Designing a minibinder for a Paenibacillus YD repeat-containing protein

The surface this 88-residue minibinder covers belongs to a YD repeat-containing protein from Paenibacillus. It is a patch of leucines contributed by helices and a neighbouring loop, bordered by charged side chains and exposed backbone. All structures and binding effects described here are computed predictions, and none has been measured.

Target sequence: MLTLSGLLDLLPTGEVARVDYAQDDEWYVTRRHGDGAIVYCDQHGKHSDEVIKLTESNLEASYTIL

Starting binder sequence: MLKIKVEESAKKIEDYIFVLHLSSEISGKPLILGIDKDGDVELVSADDISDILLEQIEEAKSEPNSLNEVLKELKELAIKEYEKVKNQ

Computed backbone of the complex, before any changes:
Amino acid sequence: MLTLSGLLDLLPTGEVARVDYAQDDEWYVTRRHGDGAIVYCDQHGKHSDEVIKLTESNLEASYTIL
Amino acid sequence: MLKIKVEESAKKIEDYIFVLHLSSEISGKPLILGIDKDGDVELVSADDISDILLEQIEEAKSEPNSLNEVLKELKELAIKEYEKVKNQ
């Protein structure tokens, strides 16, 4: 759906996106209020402070805004 | 080749082992990269990241060829800059 660069452009603050890694794991991210950082969250947007990183997995993943 | 200026850097700020303040040489738009304690690179502040990525592609004559490749090159830049100072 989206690449990481597309996610960075389009994910609105407080909205949730699904991260689809090559290994079939499902993860979620949201754009955090305040600073707009993209952080890992549950499927409902309840987030940690873990900011998404420029890892190979994240650069190769697909992102779908929910 | 990235058209990115290194404005300043610092070791051991808050939760990062390295923080790097950059700007686009094309537009002057700022961005901040960080390396965490595990060695992973993060976009600490990049409000204009999409514009920065796009202008890097449009101004490049060879590489990078995609917006995600610019992100890879930014990651590599952060690592390279940290390597210059980590032994100081």

In the starting model, the binder's fourth strand lies along the target loop carrying Lys53 and Leu54. Its first helix meets target Leu8 and Asp9, and its second helix covers target Thr3, Leu4, Ser5, Leu8, Leu54 and Leu59. Every change below is made in the binder, and each variant is built on the running best and compared with it.

What does Ile57Val do, at a first-helix position with no lasting target contact? It is expected to enhance affinity greatly, and the variant becomes the running best. Valine makes no lasting contact either, so the interface does not explain the gain. Removing one carbon may help the helix settle within the binder.

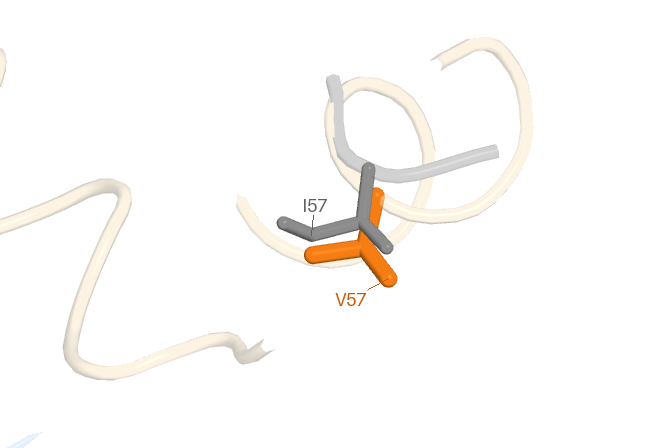
Binder change Ile57Val, with the old side chain gray and the new one orange; target residues, blue in close-ups, are too distant to appear here. Each close-up shows one of several predicted models, with close polar atoms joined by dashes; some don't hold up in repeat predictions, and the text doesn't count them.

Does Lys61Arg matter, in a loop where the lysine stays clear of the target? The change is predicted to be harmless but brings no gain, and it is not kept. Arginine preserves the positive charge and likewise finds no regular partner on the target.

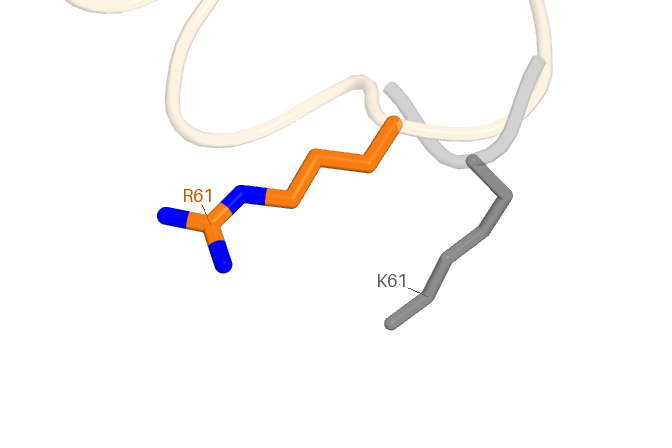
Lys61Arg, with no target residue near enough to draw.

How does Lys72Pro fare, replacing a second-helix lysine that rests against target Leu59? It is predicted to be very harmful. The binder can no longer be placed reliably on the target. Proline lacks the backbone NH used in helical hydrogen bonding, so it probably distorts this helix.

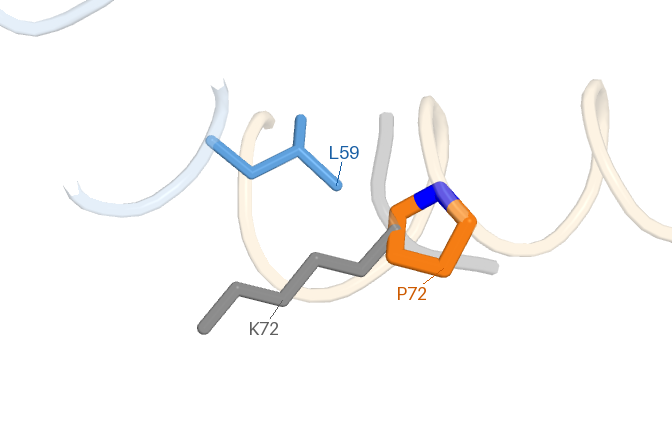
Lys72Pro beside target Leu59.

What about Leu71Val, where the leucine sits among target Leu4, Ser5, Leu8 and Leu59? This is expected to reduce affinity sharply, and no dependable bound arrangement emerges. Valine is also hydrophobic, but it is shorter and less suited to a helix, and it probably cannot reach as far into the leucine patch.

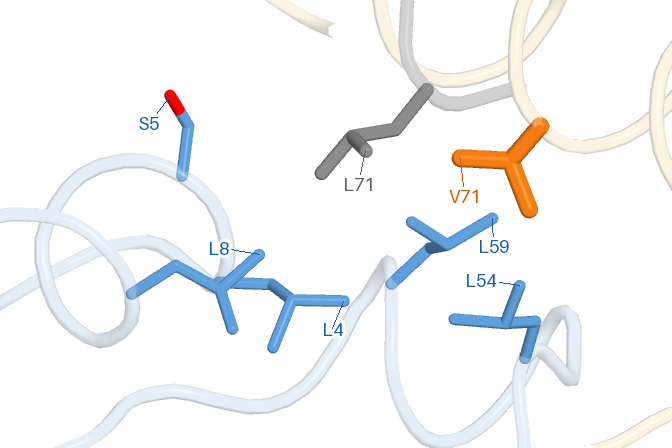
Leu71Val with target Leu4, Ser5, Leu8, Leu54 and Leu59.

What follows from Asp36Ser/Val41Arg/Leu53Asn? Binder Asp36 forms a salt bridge with target Lys53, Val41 shares a backbone hydrogen bond with target Leu54, and binder Leu53 touches target Ser5. The combination is predicted to be very harmful, leaving the binding mode uncertain. Removing an acid and adding a positive charge near target Lys53 could be responsible, though no change is isolated.

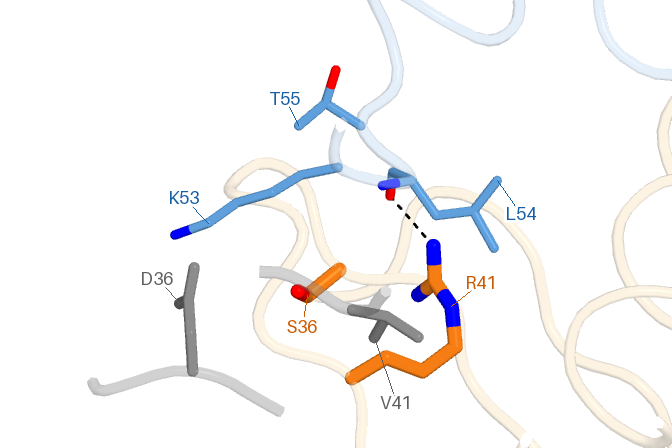
Val41Arg and Asp36Ser with target Lys53, Leu54 and Thr55.

How does the binder take Lys75Tyr, given that this lysine lies against target Leu54 and hydrogen-bonds to its backbone? The change is expected to reduce affinity greatly. No convincing complex is predicted, perhaps because a broad, rigid ring cannot fit where the slender, flexible lysine does.

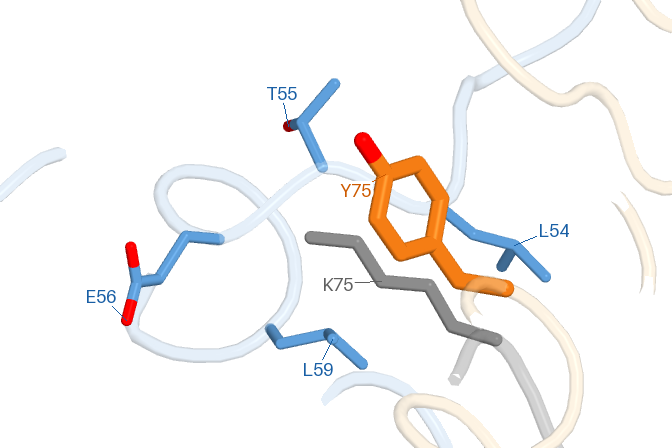
Lys75Tyr near target Leu54, Thr55, Glu56 and Leu59.

What happens with Asp40Asn, which neutralizes a fourth-strand residue touching target Lys53? It is predicted to be harmless, and the running best stays as it is. Asparagine keeps that contact, although binder Leu43 loses touch with target Leu54. A negative charge seems dispensable at position 40.

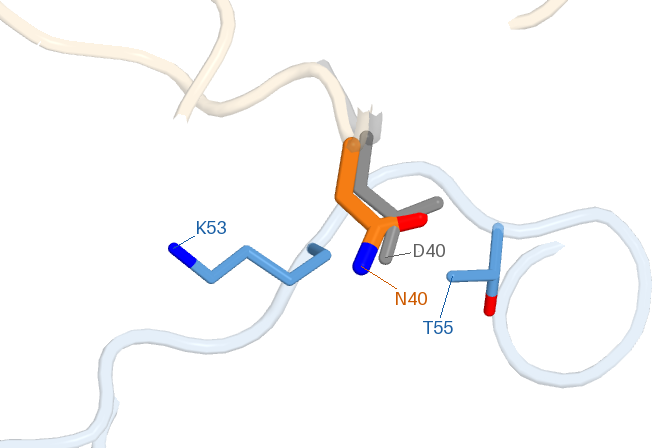
Asp40Asn beside target Lys53 and Thr55.

What comes of Ser50Thr/Lys61Arg/Leu67Pro? Binder Ser50 touches and hydrogen-bonds to target Asp9, Lys61 has no regular target contact, and Leu67 only grazes target Ser5. Together the changes are predicted to be helpful, and all three are carried forward. Thr50 meets target Asp9 without the hydrogen bond, Arg61 stays clear, Pro67 still grazes target Ser5, and binder Leu43 loses contact with target Leu54. These contacts do not explain the gain. Proline may suit this earlier position in the second helix, but its effect cannot be separated from the others.

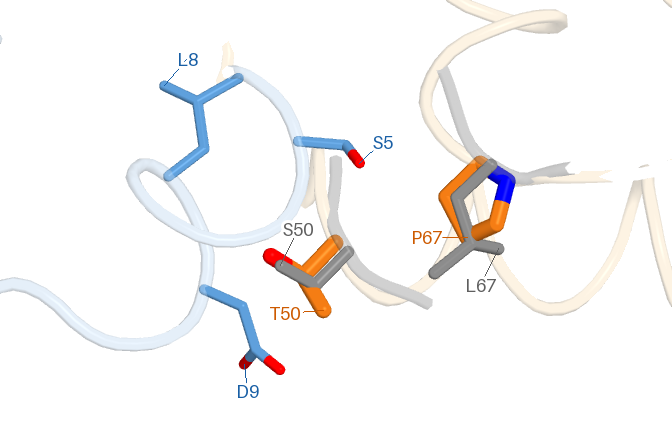
Ser50Thr and Leu67Pro with target Ser5, Leu8 and Asp9.

Does Asp48Asn make a difference, at a loop position with no persistent target contact? Predicted affinity is about the same, so the change is not kept. Asparagine also stays off the target, and a new contact between binder Leu71 and target Leu54 brings no evident benefit.

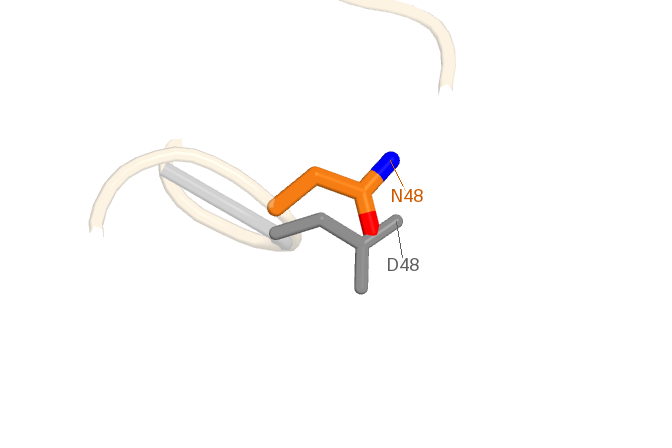
Asp48Asn, with no target residue close enough to show.

What is the effect of Leu53Ala, which shortens a first-helix side chain lying against target Ser5? It is expected to enhance affinity, and this variant becomes the running best. Alanine gives up the contact, while binder Leu43 regains target Leu54. Less bulk here may let the binder sit better on the leucine patch.

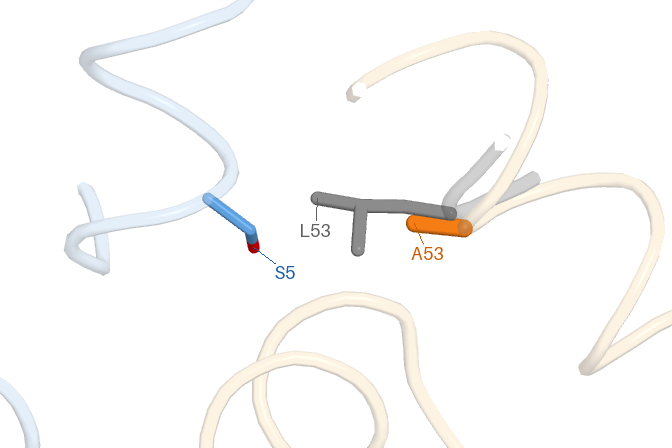
Leu53Ala near target Ser5.

How does Glu42Tyr/Asn68Met/Leu71Asn turn out? Binder Glu42 forms a salt bridge with target Lys53, and Leu71 sits in the leucine patch. Binder Asn68 touches target Thr3 and Ser5 and hydrogen-bonds to the backbone of target Leu4, Ser5 and Leu59. The set is predicted to be very harmful, with no trustworthy placement of the binder. Any of the changes could contribute, since they remove a charge, remove a hydrogen-bonding amide and put a polar group among leucines.

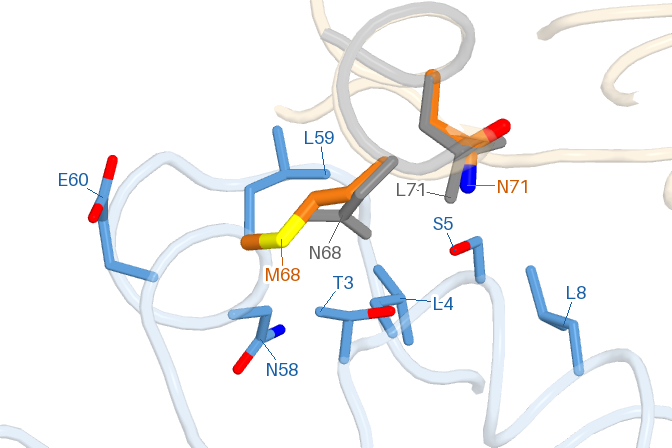
Asn68Met and Leu71Asn laid onto the earlier design's pose, with target residues including Leu4, Ser5, Leu8 and Leu59.

And Val41Thr/Leu43Val/Asn68Gly? Binder Val41 touches target Leu54 and pairs with its backbone, Leu43 contacts target Leu8 and Leu54, and Asn68 bonds to the target backbone. These changes are expected to reduce affinity severely, and the complex is left unresolved. Weaker hydrophobic contact from the strand and loss of the Asn68 side chain are both plausible causes.

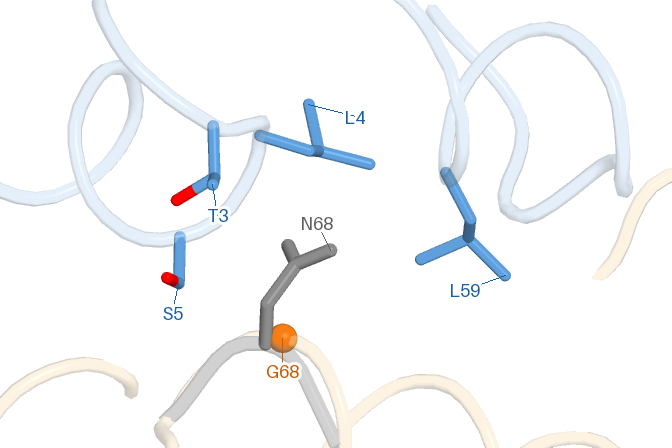
Asn68Gly superimposed on the earlier design's pose, with target Thr3, Leu4, Ser5 and Leu59.

What does Asn68Ile do alone, replacing the amide that bonds to the backbone of target Leu4, Ser5 and Leu59? It is predicted to be harmful. Isoleucine leans on target Thr3 and Leu4, and binder Glu42 picks up target Val51, but the hydrogen bonds from position 68 are gone. Hydrophobic contact apparently cannot make up for leaving those backbone groups without their polar partner.

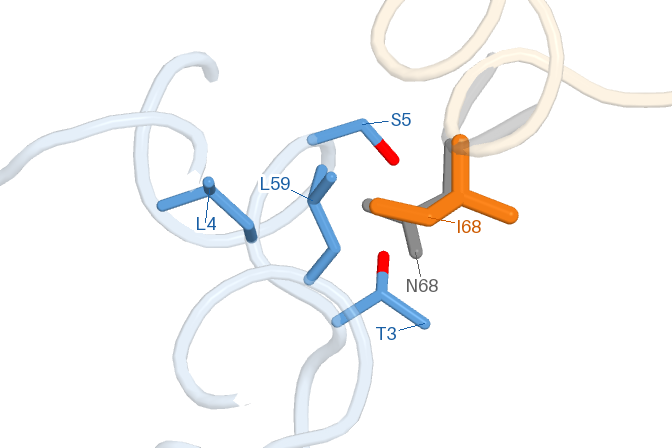
Asn68Ile with target Thr3, Leu4, Ser5 and Leu59.

Where does Pro67Val/Asn68Leu/Leu71Ala lead? Binder Pro67 brushes target Ser5, Asn68 bonds to the target backbone, and Leu71 reaches into the leucine patch. The combination is expected to reduce affinity greatly, and it yields no reliable bound model. This agrees with the single changes at positions 68 and 71, although the share of each change is unknown.

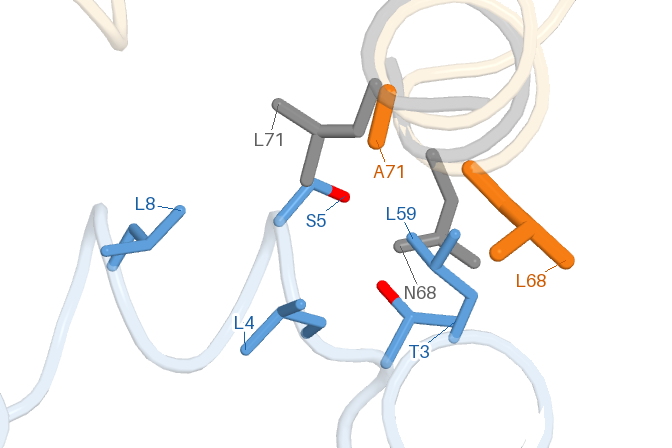
Asn68Leu and Leu71Ala laid onto the earlier design's pose, with target Thr3, Leu4, Ser5, Leu8 and Leu59.

What about Asp36Met/Lys72Leu/Lys75Asn? In the running best, Asp36 pairs with target Lys53, Lys72 touches target Leu59 and forms a salt bridge with target Glu60, and Lys75 lies against target Leu54. Replacing all three is predicted to be very harmful, and the binder's position becomes uncertain. The lost charge pairs or the shorter side chain at position 75 might account for it.

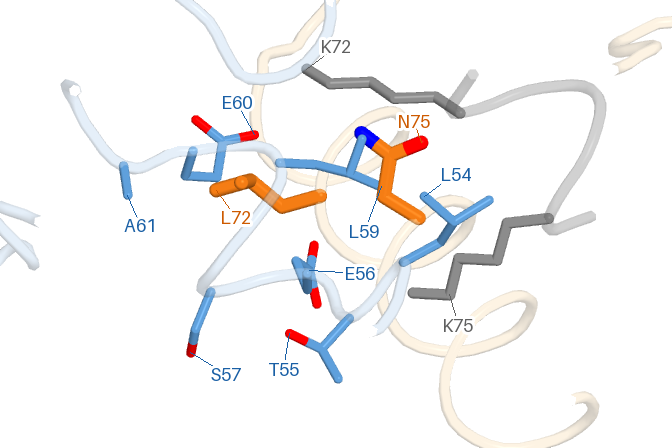
Lys75Asn and Lys72Leu superimposed on the earlier design's pose, with target residues including Leu54, Glu56, Leu59 and Glu60.

How does Lys75Leu fare, exchanging the lysine against target Leu54 for a purely hydrophobic residue? It is expected to reduce affinity steeply. Leucine touches target Leu54 and Thr55, but the binder shifts: Leu43 loses target Leu8 and Leu54, and Leu71 loses target Leu8. Taken with the tyrosine variant, this suggests that lysine's unbranched shape or charged tip helps seat the rest of the interface.

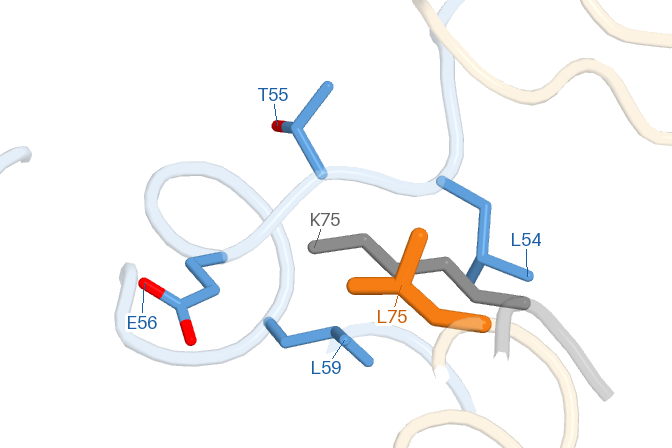
Lys75Leu near target Leu54, Thr55, Glu56 and Leu59.

What happens with Lys72Ala, which trims the side chain contacting target Leu59 and Glu60? The change is predicted to be harmless, though it is not adopted. Alanine only skims target Leu59 and cannot form the salt bridge. Those contacts therefore seem dispensable, which points to backbone distortion as the trouble with proline here.

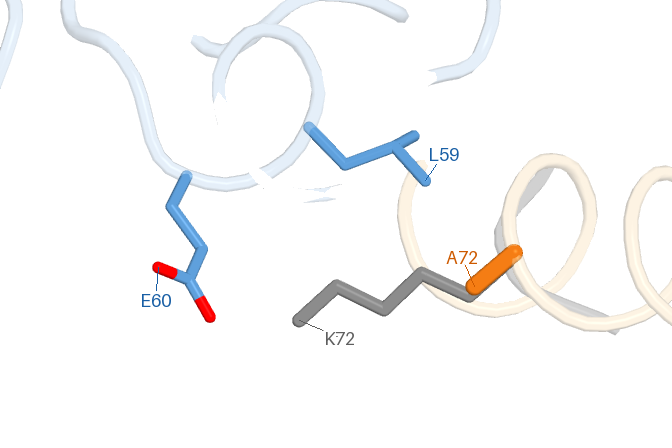
Lys72Ala beside target Leu59 and Glu60.

What results from Glu42Asp/Pro67Ile/Lys72Ser? Binder Glu42 touches and pairs with target Lys53, Pro67 grazes target Ser5, and Lys72 meets target Leu59 and Glu60. The changes are predicted to be very harmful, with no well-defined complex. Since position 72 tolerates alanine, the shorter acid or the lost proline may matter more, but serine could also weaken the helix.

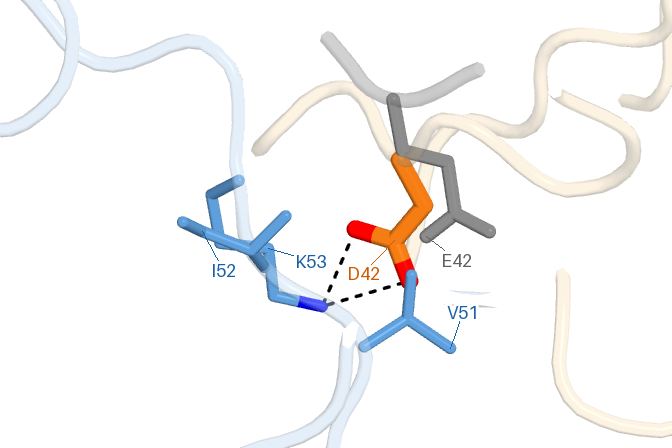
Glu42Asp with target Val51, Ile52 and Lys53.

How does the binder respond to Asp36Pro/Val41Ile/Leu43Ile? Its Asp36 pairs with target Lys53, Val41 touches and bonds to target Leu54, and Leu43 contacts target Leu8 and Leu54. The set is expected to reduce affinity greatly, and no credible binding mode remains. Proline may disturb the third strand as well as removing a salt bridge, and the isoleucines may be the wrong shape despite being hydrophobic.

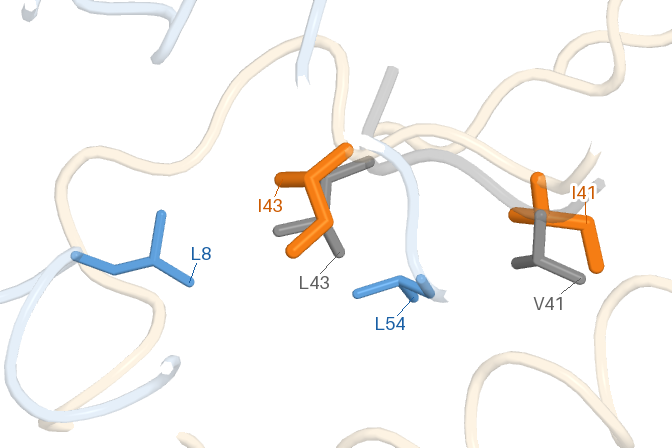
Leu43Ile and Val41Ile with target Leu8 and Leu54.

The best design overall carries Ser50Thr/Leu53Ala/Ile57Val/Lys61Arg/Leu67Pro. It is expected to bind far better than the starting design, and its interface is modelled with confidence.

Final binder sequence: MLKIKVEESAKKIEDYIFVLHLSSEISGKPLILGIDKDGDVELVSADDITDIALEQVEEARSEPNSPNEVLKELKELAIKEYEKVKNQ

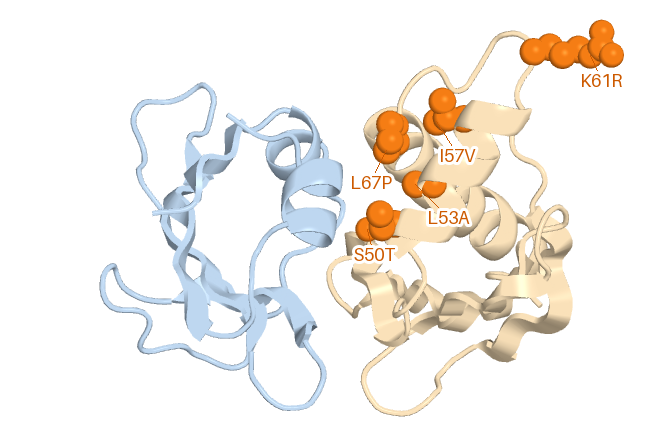
The final complex, with the target pale blue, the binder pale orange and the side chains that differ from the start as orange spheres.

The predictions favor a binder that covers this target's leucines while satisfying the backbone beside them. On the second helix, that means a full-length leucine at 71 against target Leu4, Leu8 and Leu59, an asparagine at 68 to bond with the target backbone, and a lysine at 75 along target Leu54. Single changes support each of these choices. The strands appear to be well served by Val41 paired with the backbone of target Leu54, Leu43 against target Leu8 and Leu54, and acids at 36 and 42 around target Lys53, although that evidence comes only from combined changes.

The predictions argue against shortening binder position 71, making 68 hydrophobic, putting tyrosine or leucine at 75, or placing proline at 72. The charges at 40, 48 and 72 each look optional. The predicted gains come from the rim of the interface and beyond it: smaller side chains at binder positions 53 and 57, and Thr50, Arg61 and Pro67 taken together, with the central contact residues left in place.